Researcher: The target is a MarR family transcriptional regulator from Bacillaceae: MDRYFLSLTERLSLEEIEILNSLTSNEASNRFSARTKKEVQEESKLSEAKFRKILYRLEAMNFIEIVSGSKEHLMFVTEYGQNAIHTIYERRNA

The starting design is a 73-residue minibinder: SDAEYPAAKLQKLVDKLKIPPEKLEDSERLVIRRAKKYEREYRENPEDFDDPEGVSRMLGVFDELVEEIQEQQ

Folding the sequences together gives this model.
Amino acid sequence: MDRYFLSLTERLSLEEIEILNSLTSNEASNRFSARTKKEVQEESKLSEAKFRKILYRLEAMNFIEIVSGSKEHLMFVTEYGQNAIHTIYERRNA
Amino acid sequence: SDAEYPAAKLQKLVDKLKIPPEKLEDSERLVIRRAKKYEREYRENPEDFDDPEGVSRMLGVFDELVEEIQEQQ
């Protein structure tokens, strides 16, 4: 089992988890189903500053990807981000 | 700019990692690879990065993640 991955998931904040869970639940899991950053921020009810900070961490961990759309940036949860959410829910149910 | 110092620090940190790739876990290799790529892209094409605070923050996150990988060895 990948111990470093587990360490990363344990250090996710509640807000980071909520964003990953939202993307996973909406099946925003690839570039064709990606959601706009504006949409995700509005749904999260987070300030622009806090939202940006969260995205930097999630992107660095490879739990999300951000891609350029024609008019705005889009974001989606990666397979690693989906696995992170599943791991978290397994721990909560254990 | 403010991002140049974190980029130089991150490059030195990644260069000091002497762990053979086959000994790293998949998530560790991925983080290291992404950190190297991000630092290189910023260093070689800074004009493609239009948010200096965002760059500085991202480099700082990679620095923290790479340091954690070192500590676990």

Where do they meet?

Modeller: The binder's second and third helices and nearby loops cover two target patches, one from Asp2 to Arg11, the other from Tyr56 to Asn62. Every structure and outcome here is predicted, and none is a binding measurement.

Researcher: The first step is Arg57His + Leu65Val, in the binder's third helix. Arg57 rests on target Tyr56, while Leu65 touches target Ala60 and Met61 and hydrogen-bonds through its backbone to target Tyr4.

Modeller: The pair ranks far worse, and the model cannot place the binder reliably. Both side chains shorten, but their effects cannot be separated.

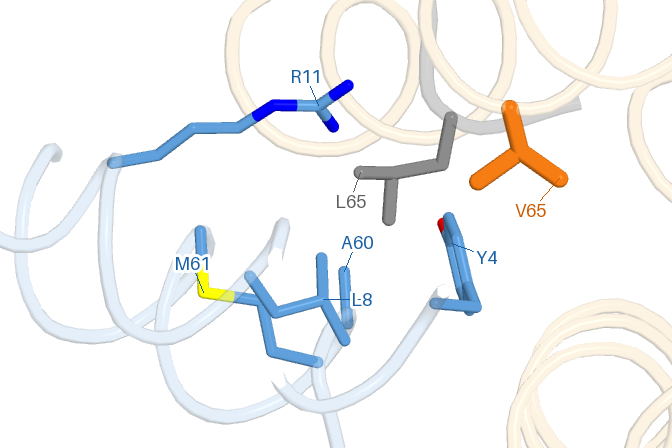
Leu65Val near target Tyr4, Ala60 and Met61, with the old side chain gray, the new one orange and target residues blue. Only one of the repeated predictions is pictured each time, with dashes for its possible hydrogen bonds; a bond that most other predictions lack is treated as absent in the text.

Researcher: What about Leu65Ile alone, at that same contact?

Modeller: Predicted binding is much weaker, again without a dependable pose. Isoleucine branches next to the backbone, as valine does, which may suit this helical position less than leucine's shape.

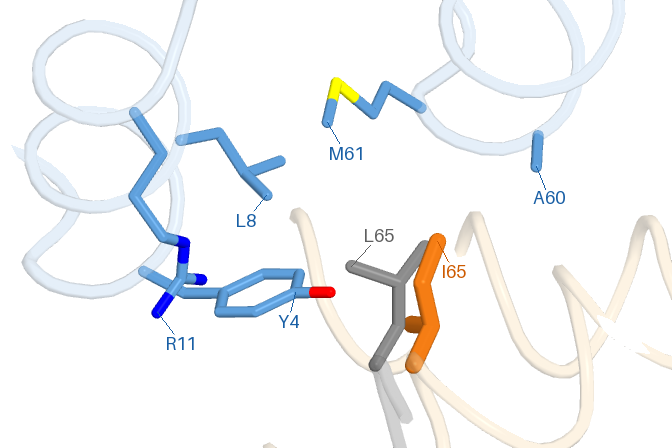
Leu65Ile beside target Tyr4, Ala60 and Met61.

Researcher: Next is Glu25Asp + Glu68Asp. The binder's loop residue Glu25 touches target Asp2 and Arg3 and hydrogen-bonds to the backbone of Arg3 and Tyr4. Glu68 forms a salt bridge with target Arg11.

Modeller: That is inferior by the score. Those bonds survive, but position 25 stops packing against Arg3, and binder Ser27 loses its hydrogen bond to the target's Phe5 backbone. Reach may matter as well as charge.

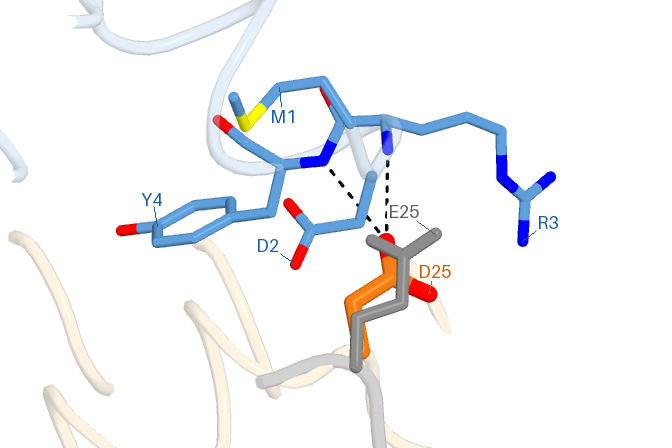
Glu25Asp with target Asp2, Arg3 and Tyr4.

Researcher: And Ser27Val + Arg57Thr? Ser27, in the second helix, hydrogen-bonds to target Asp2 and Phe5; Arg57 lies against target Tyr56.

Modeller: The predicted effect is strongly negative, with no trustworthy pose. Valine lacks serine's hydroxyl, a plausible cost, though threonine could also contribute.

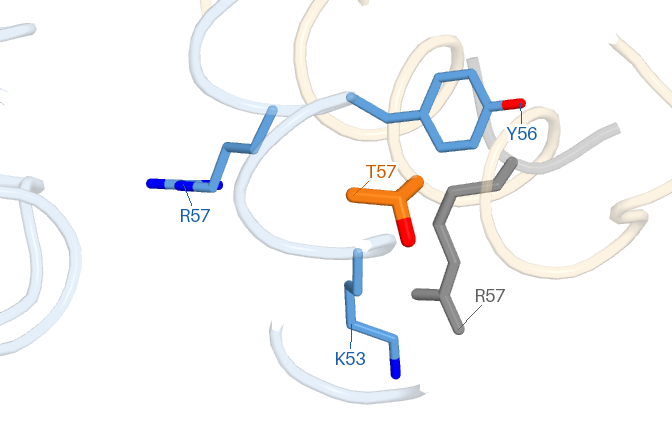
Arg57Thr near target Lys53, Tyr56 and Arg57.

Researcher: How about Gly54Leu + Phe62Glu, in the third helix? Gly54 grazes target Tyr56, and Phe62 sits on target Ala60.

Modeller: They are predicted to be very damaging, leaving the placement uncertain. Leucine may crowd the tyrosine, or glutamate may put charge on a nonpolar surface.

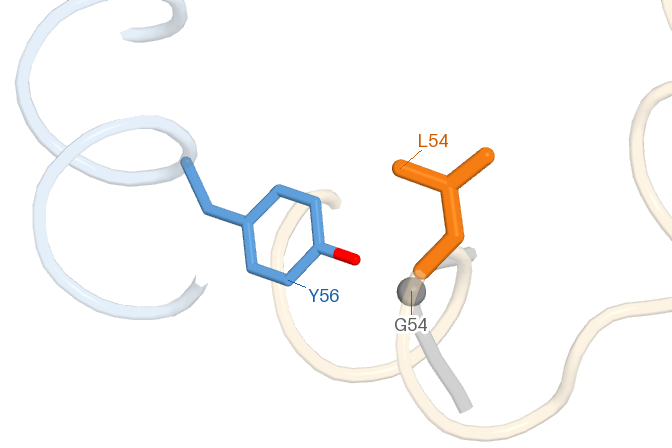
Gly54Leu by target Tyr56, with the variant overlaid on the earlier pose.

Researcher: Then Arg34Asn + Arg57Gln. Arg34, in the second helix, hydrogen-bonds to target Asn62 and the Glu59 backbone; Arg57 contacts target Tyr56.

Modeller: This ranks better and becomes the running best. Asn34 bonds to the target's Ala60 backbone, while Gln57 keeps Tyr56 and adds a hydrogen bond to target Arg52. Binder Asp51 loses its bond to Tyr56. Shedding positive charge near a basic target helix may help, but neither substitution is isolated.

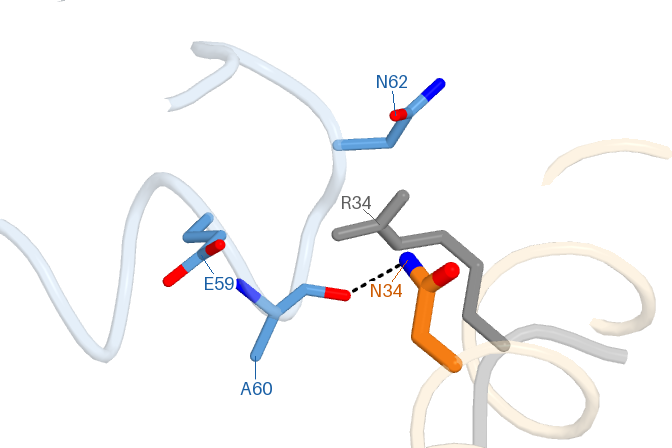
Arg34Asn with target Glu59, Ala60 and Asn62.

Researcher: On that background, Glu25Lys + Val31Trp? Glu25 holds the target's Arg3 and Tyr4 backbone, and Val31 leans on Tyr4.

Modeller: It is far inferior by the score. The binder docks differently, with Trp31 against target Tyr4, Leu8, Met61 and Asn62, and Lys25 making no lasting contact. The large ring may displace the binder, and the lost backbone bonds could matter too.

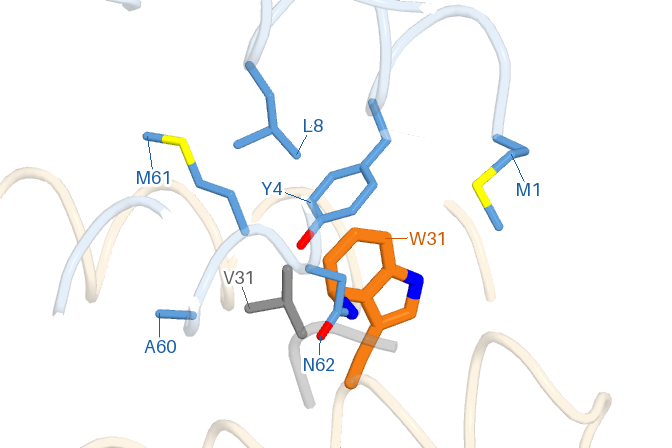
Val31Trp among target Tyr4, Leu8, Met61 and Asn62.

Researcher: What of Gln72Arg, near the binder's C-terminus, where glutamine touches target Tyr4?

Modeller: Predicted binding is stronger, so it joins the running best. Arg72 itself has no stable target contact. Elsewhere, binder Asp51 settles against target Arg52 and Tyr56, and Glu53 against target Lys53, while binder Gln57 and Met58 leave Tyr56. The effect seems indirect, and the contacts do not clearly explain it.

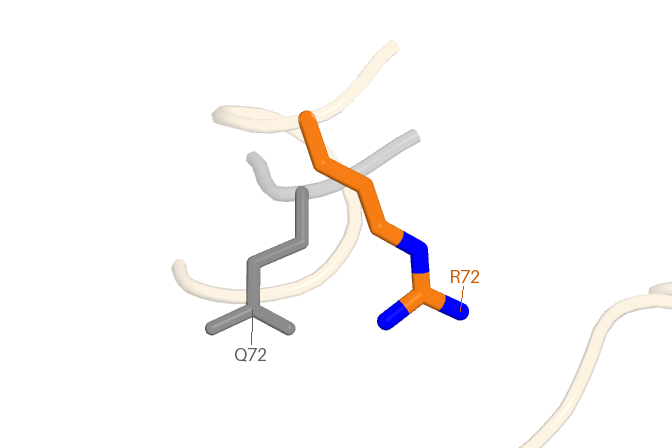
Gln72Arg, with the old binder overlaid on the new pose and no target residue close enough to draw.

Researcher: Now Tyr38Leu + Gln57Phe. Tyr38 packs against and hydrogen-bonds to target Glu59; Gln57 now touches target Lys53 and Arg57.

Modeller: The variant ranks much worse. Leu38 loses steady contact, while Phe57 keeps the same neighbours. Leucine may fall short of Glu59, or phenylalanine may suit its charged surroundings poorly.

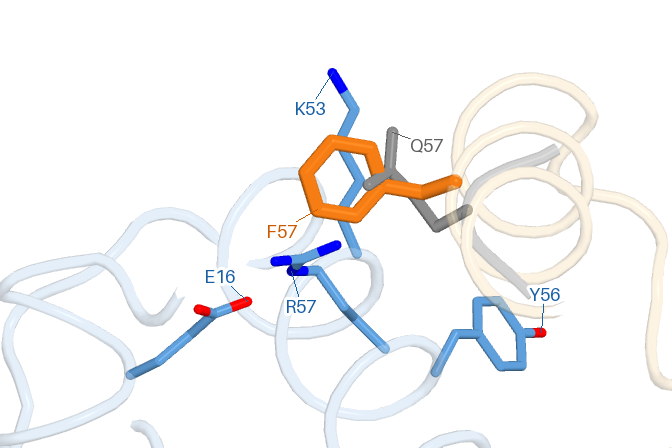
Gln57Phe near target Lys53, Tyr56 and Arg57.

Researcher: And Ser27Glu + Asp51Asn? Ser27 bonds to target Asp2 and Phe5. Asp51, in a loop, touches target Tyr56 and forms a salt bridge with target Arg52.

Modeller: Predicted binding is far weaker, and no reliable pose emerges. Glutamate would bring bulk and like charge beside Asp2, and asparagine cannot form the salt bridge. Either could be responsible.

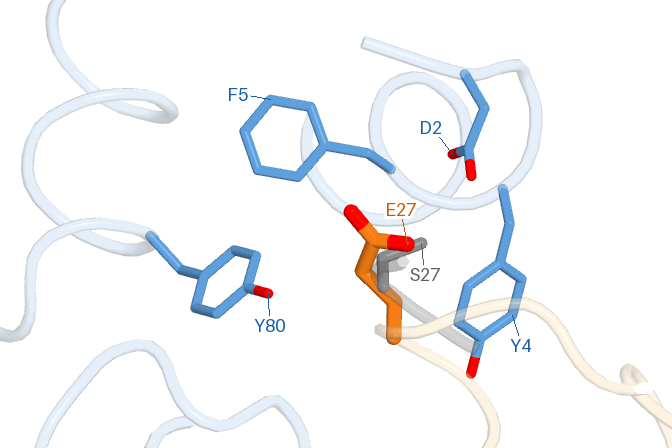
Ser27Glu with target Asp2, Tyr4 and Phe5.

Researcher: What about Asp51His + Val61Met? Asp51 pairs with target Arg52, and Val61 nestles against target Arg57, Ala60 and Met61.

Modeller: The predicted effect is sharply negative. His51 touches target Ala49, Arg52, Lys53 and Tyr56, but its position's salt bridge is gone, as is binder Glu53's with Lys53. The new methionine loses target Arg57. Added packing apparently fails to offset these losses.

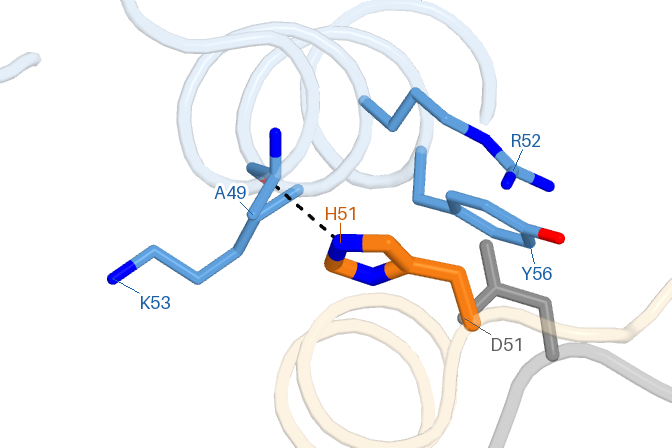
Asp51His beside target Ala49, Arg52, Lys53 and Tyr56.

Researcher: Next, Glu25Lys + Glu28Leu. Glu25 bonds to the backbone at the target's N-terminus, and Glu28 lies on target Tyr4.

Modeller: This ranks far worse, with no credible placement. Lysine cannot accept Glu25's hydrogen bonds, a likely cost; leucine's share is unclear.

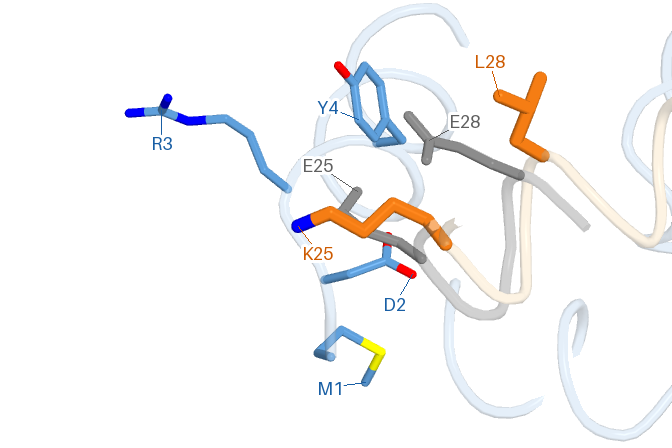
Glu25Lys + Glu28Leu near target Asp2, Arg3 and Tyr4.

Researcher: How does Asp48Gly + Leu65Ile fare? The binder's loop residue Asp48 only brushes target Tyr56, and Leu65 now rests on target Tyr4.

Modeller: It is inferior by the score. Gly48 has no steady contact and Ile65 still touches Tyr4, so the contacts explain little. The loss does fit the earlier results with branching near the backbone at position 65.

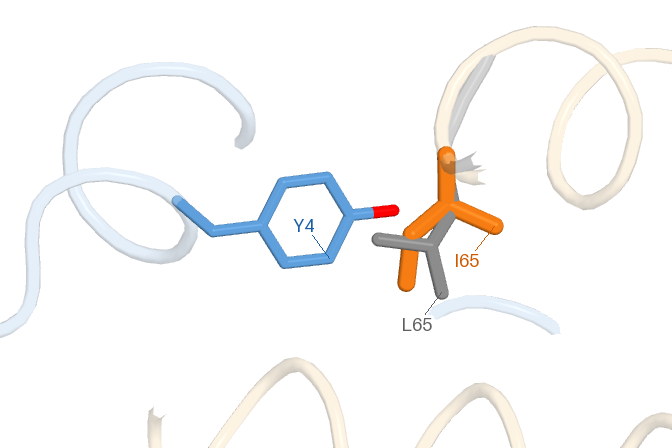
Leu65Ile beside target Tyr4.

Researcher: And Asp48Val + Val61Glu? Asp48 skims target Tyr56; Val61 contacts target Arg57, Ala60 and Met61.

Modeller: These are predicted to be highly damaging. Val48 makes no lasting contact. Glu61 gains a salt bridge with target Arg57 but leaves Ala60 and Met61, and binder Asn34 loses its bond to Ala60. The charge pair probably cannot replace that nonpolar fit.

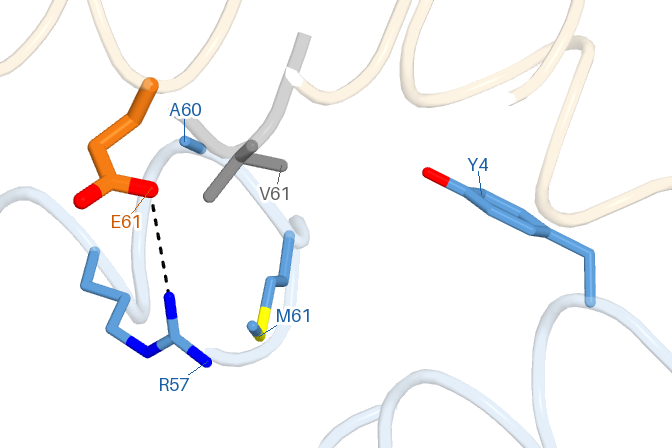
Val61Glu with target Arg57, Ala60 and Met61.

Researcher: What about Glu25Lys alone? Glu25 bonds to the target's Arg3 and Tyr4 backbone, but sits near the like charge of target Asp2.

Modeller: Predicted binding is much weaker. Lys25 merely touches Asp2, the backbone bonds vanish, and binder Ser27 loses target Phe5. Accepting hydrogen bonds at the start of this target helix seems to outweigh the repulsion. This substitution could account for much of the damage in both pairs containing it.

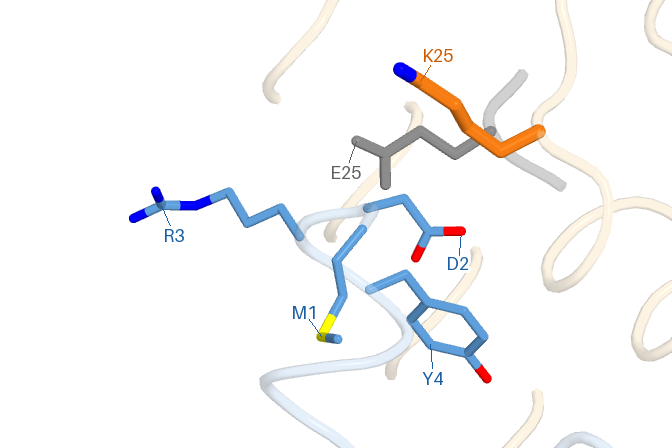
Glu25Lys with target Asp2, Arg3 and Tyr4.

Researcher: Then Asn34Gln + Tyr38Phe. Asn34 bonds to the target's Glu59 and Ala60 backbone, and Tyr38 packs against and bonds to Glu59.

Modeller: The pair is superior by the score and is kept. Gln34 retains the Glu59 backbone bond and packs against Ala60 and Asn62, while Phe38 covers Glu59 and Ala60. Binder Lys37 gains a salt bridge with Glu59, and binder Phe49 and Met58 meet target Tyr56. Closer packing may be the reason, with the credit undivided.

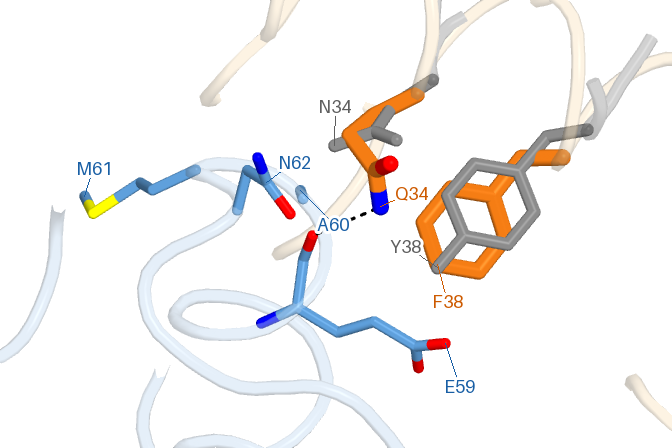
Asn34Gln + Tyr38Phe with target Glu59, Ala60 and Asn62.

Researcher: Which design is best overall?

Modeller: That one, which ranks far better than the start and has a confidently predicted interface. It carries Arg34Gln + Tyr38Phe + Arg57Gln + Gln72Arg: SDAEYPAAKLQKLVDKLKIPPEKLEDSERLVIRQAKKFEREYRENPEDFDDPEGVSQMLGVFDELVEEIQERQ

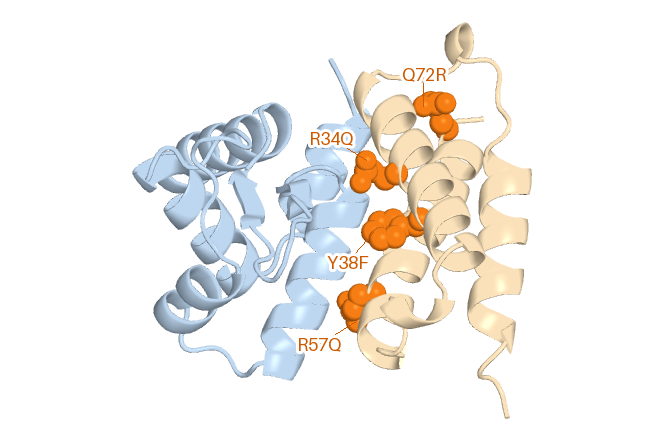
The final complex, target pale blue and binder pale orange, with side chains that differ from the start as orange spheres.

Researcher: What does this target want from a binder?

Modeller: At the target's N-terminus, the predictions favor hydrogen bonding from binder Glu25 and a small Ser27, with Val31 and Leu65 against target Tyr4. Around target Ala60, they favor nonpolar Phe38, Met58, Val61 and Phe62, with Gln34 bonding to the backbone nearby. Binder Gln57 offers a neutral polar side chain to the basic helix. Opposite charges line the edges: binder Lys37, Asp51, Glu53 and Glu64 pair with target Glu59, Arg52, Lys53 and Arg11 respectively.

The clearest things to avoid are lysine at binder position 25 and isoleucine at 65. On evidence from paired substitutions only, the predictions also disfavor bulk at 27, 31 or 54, acids at 61 or 62, and removing the charge at 51.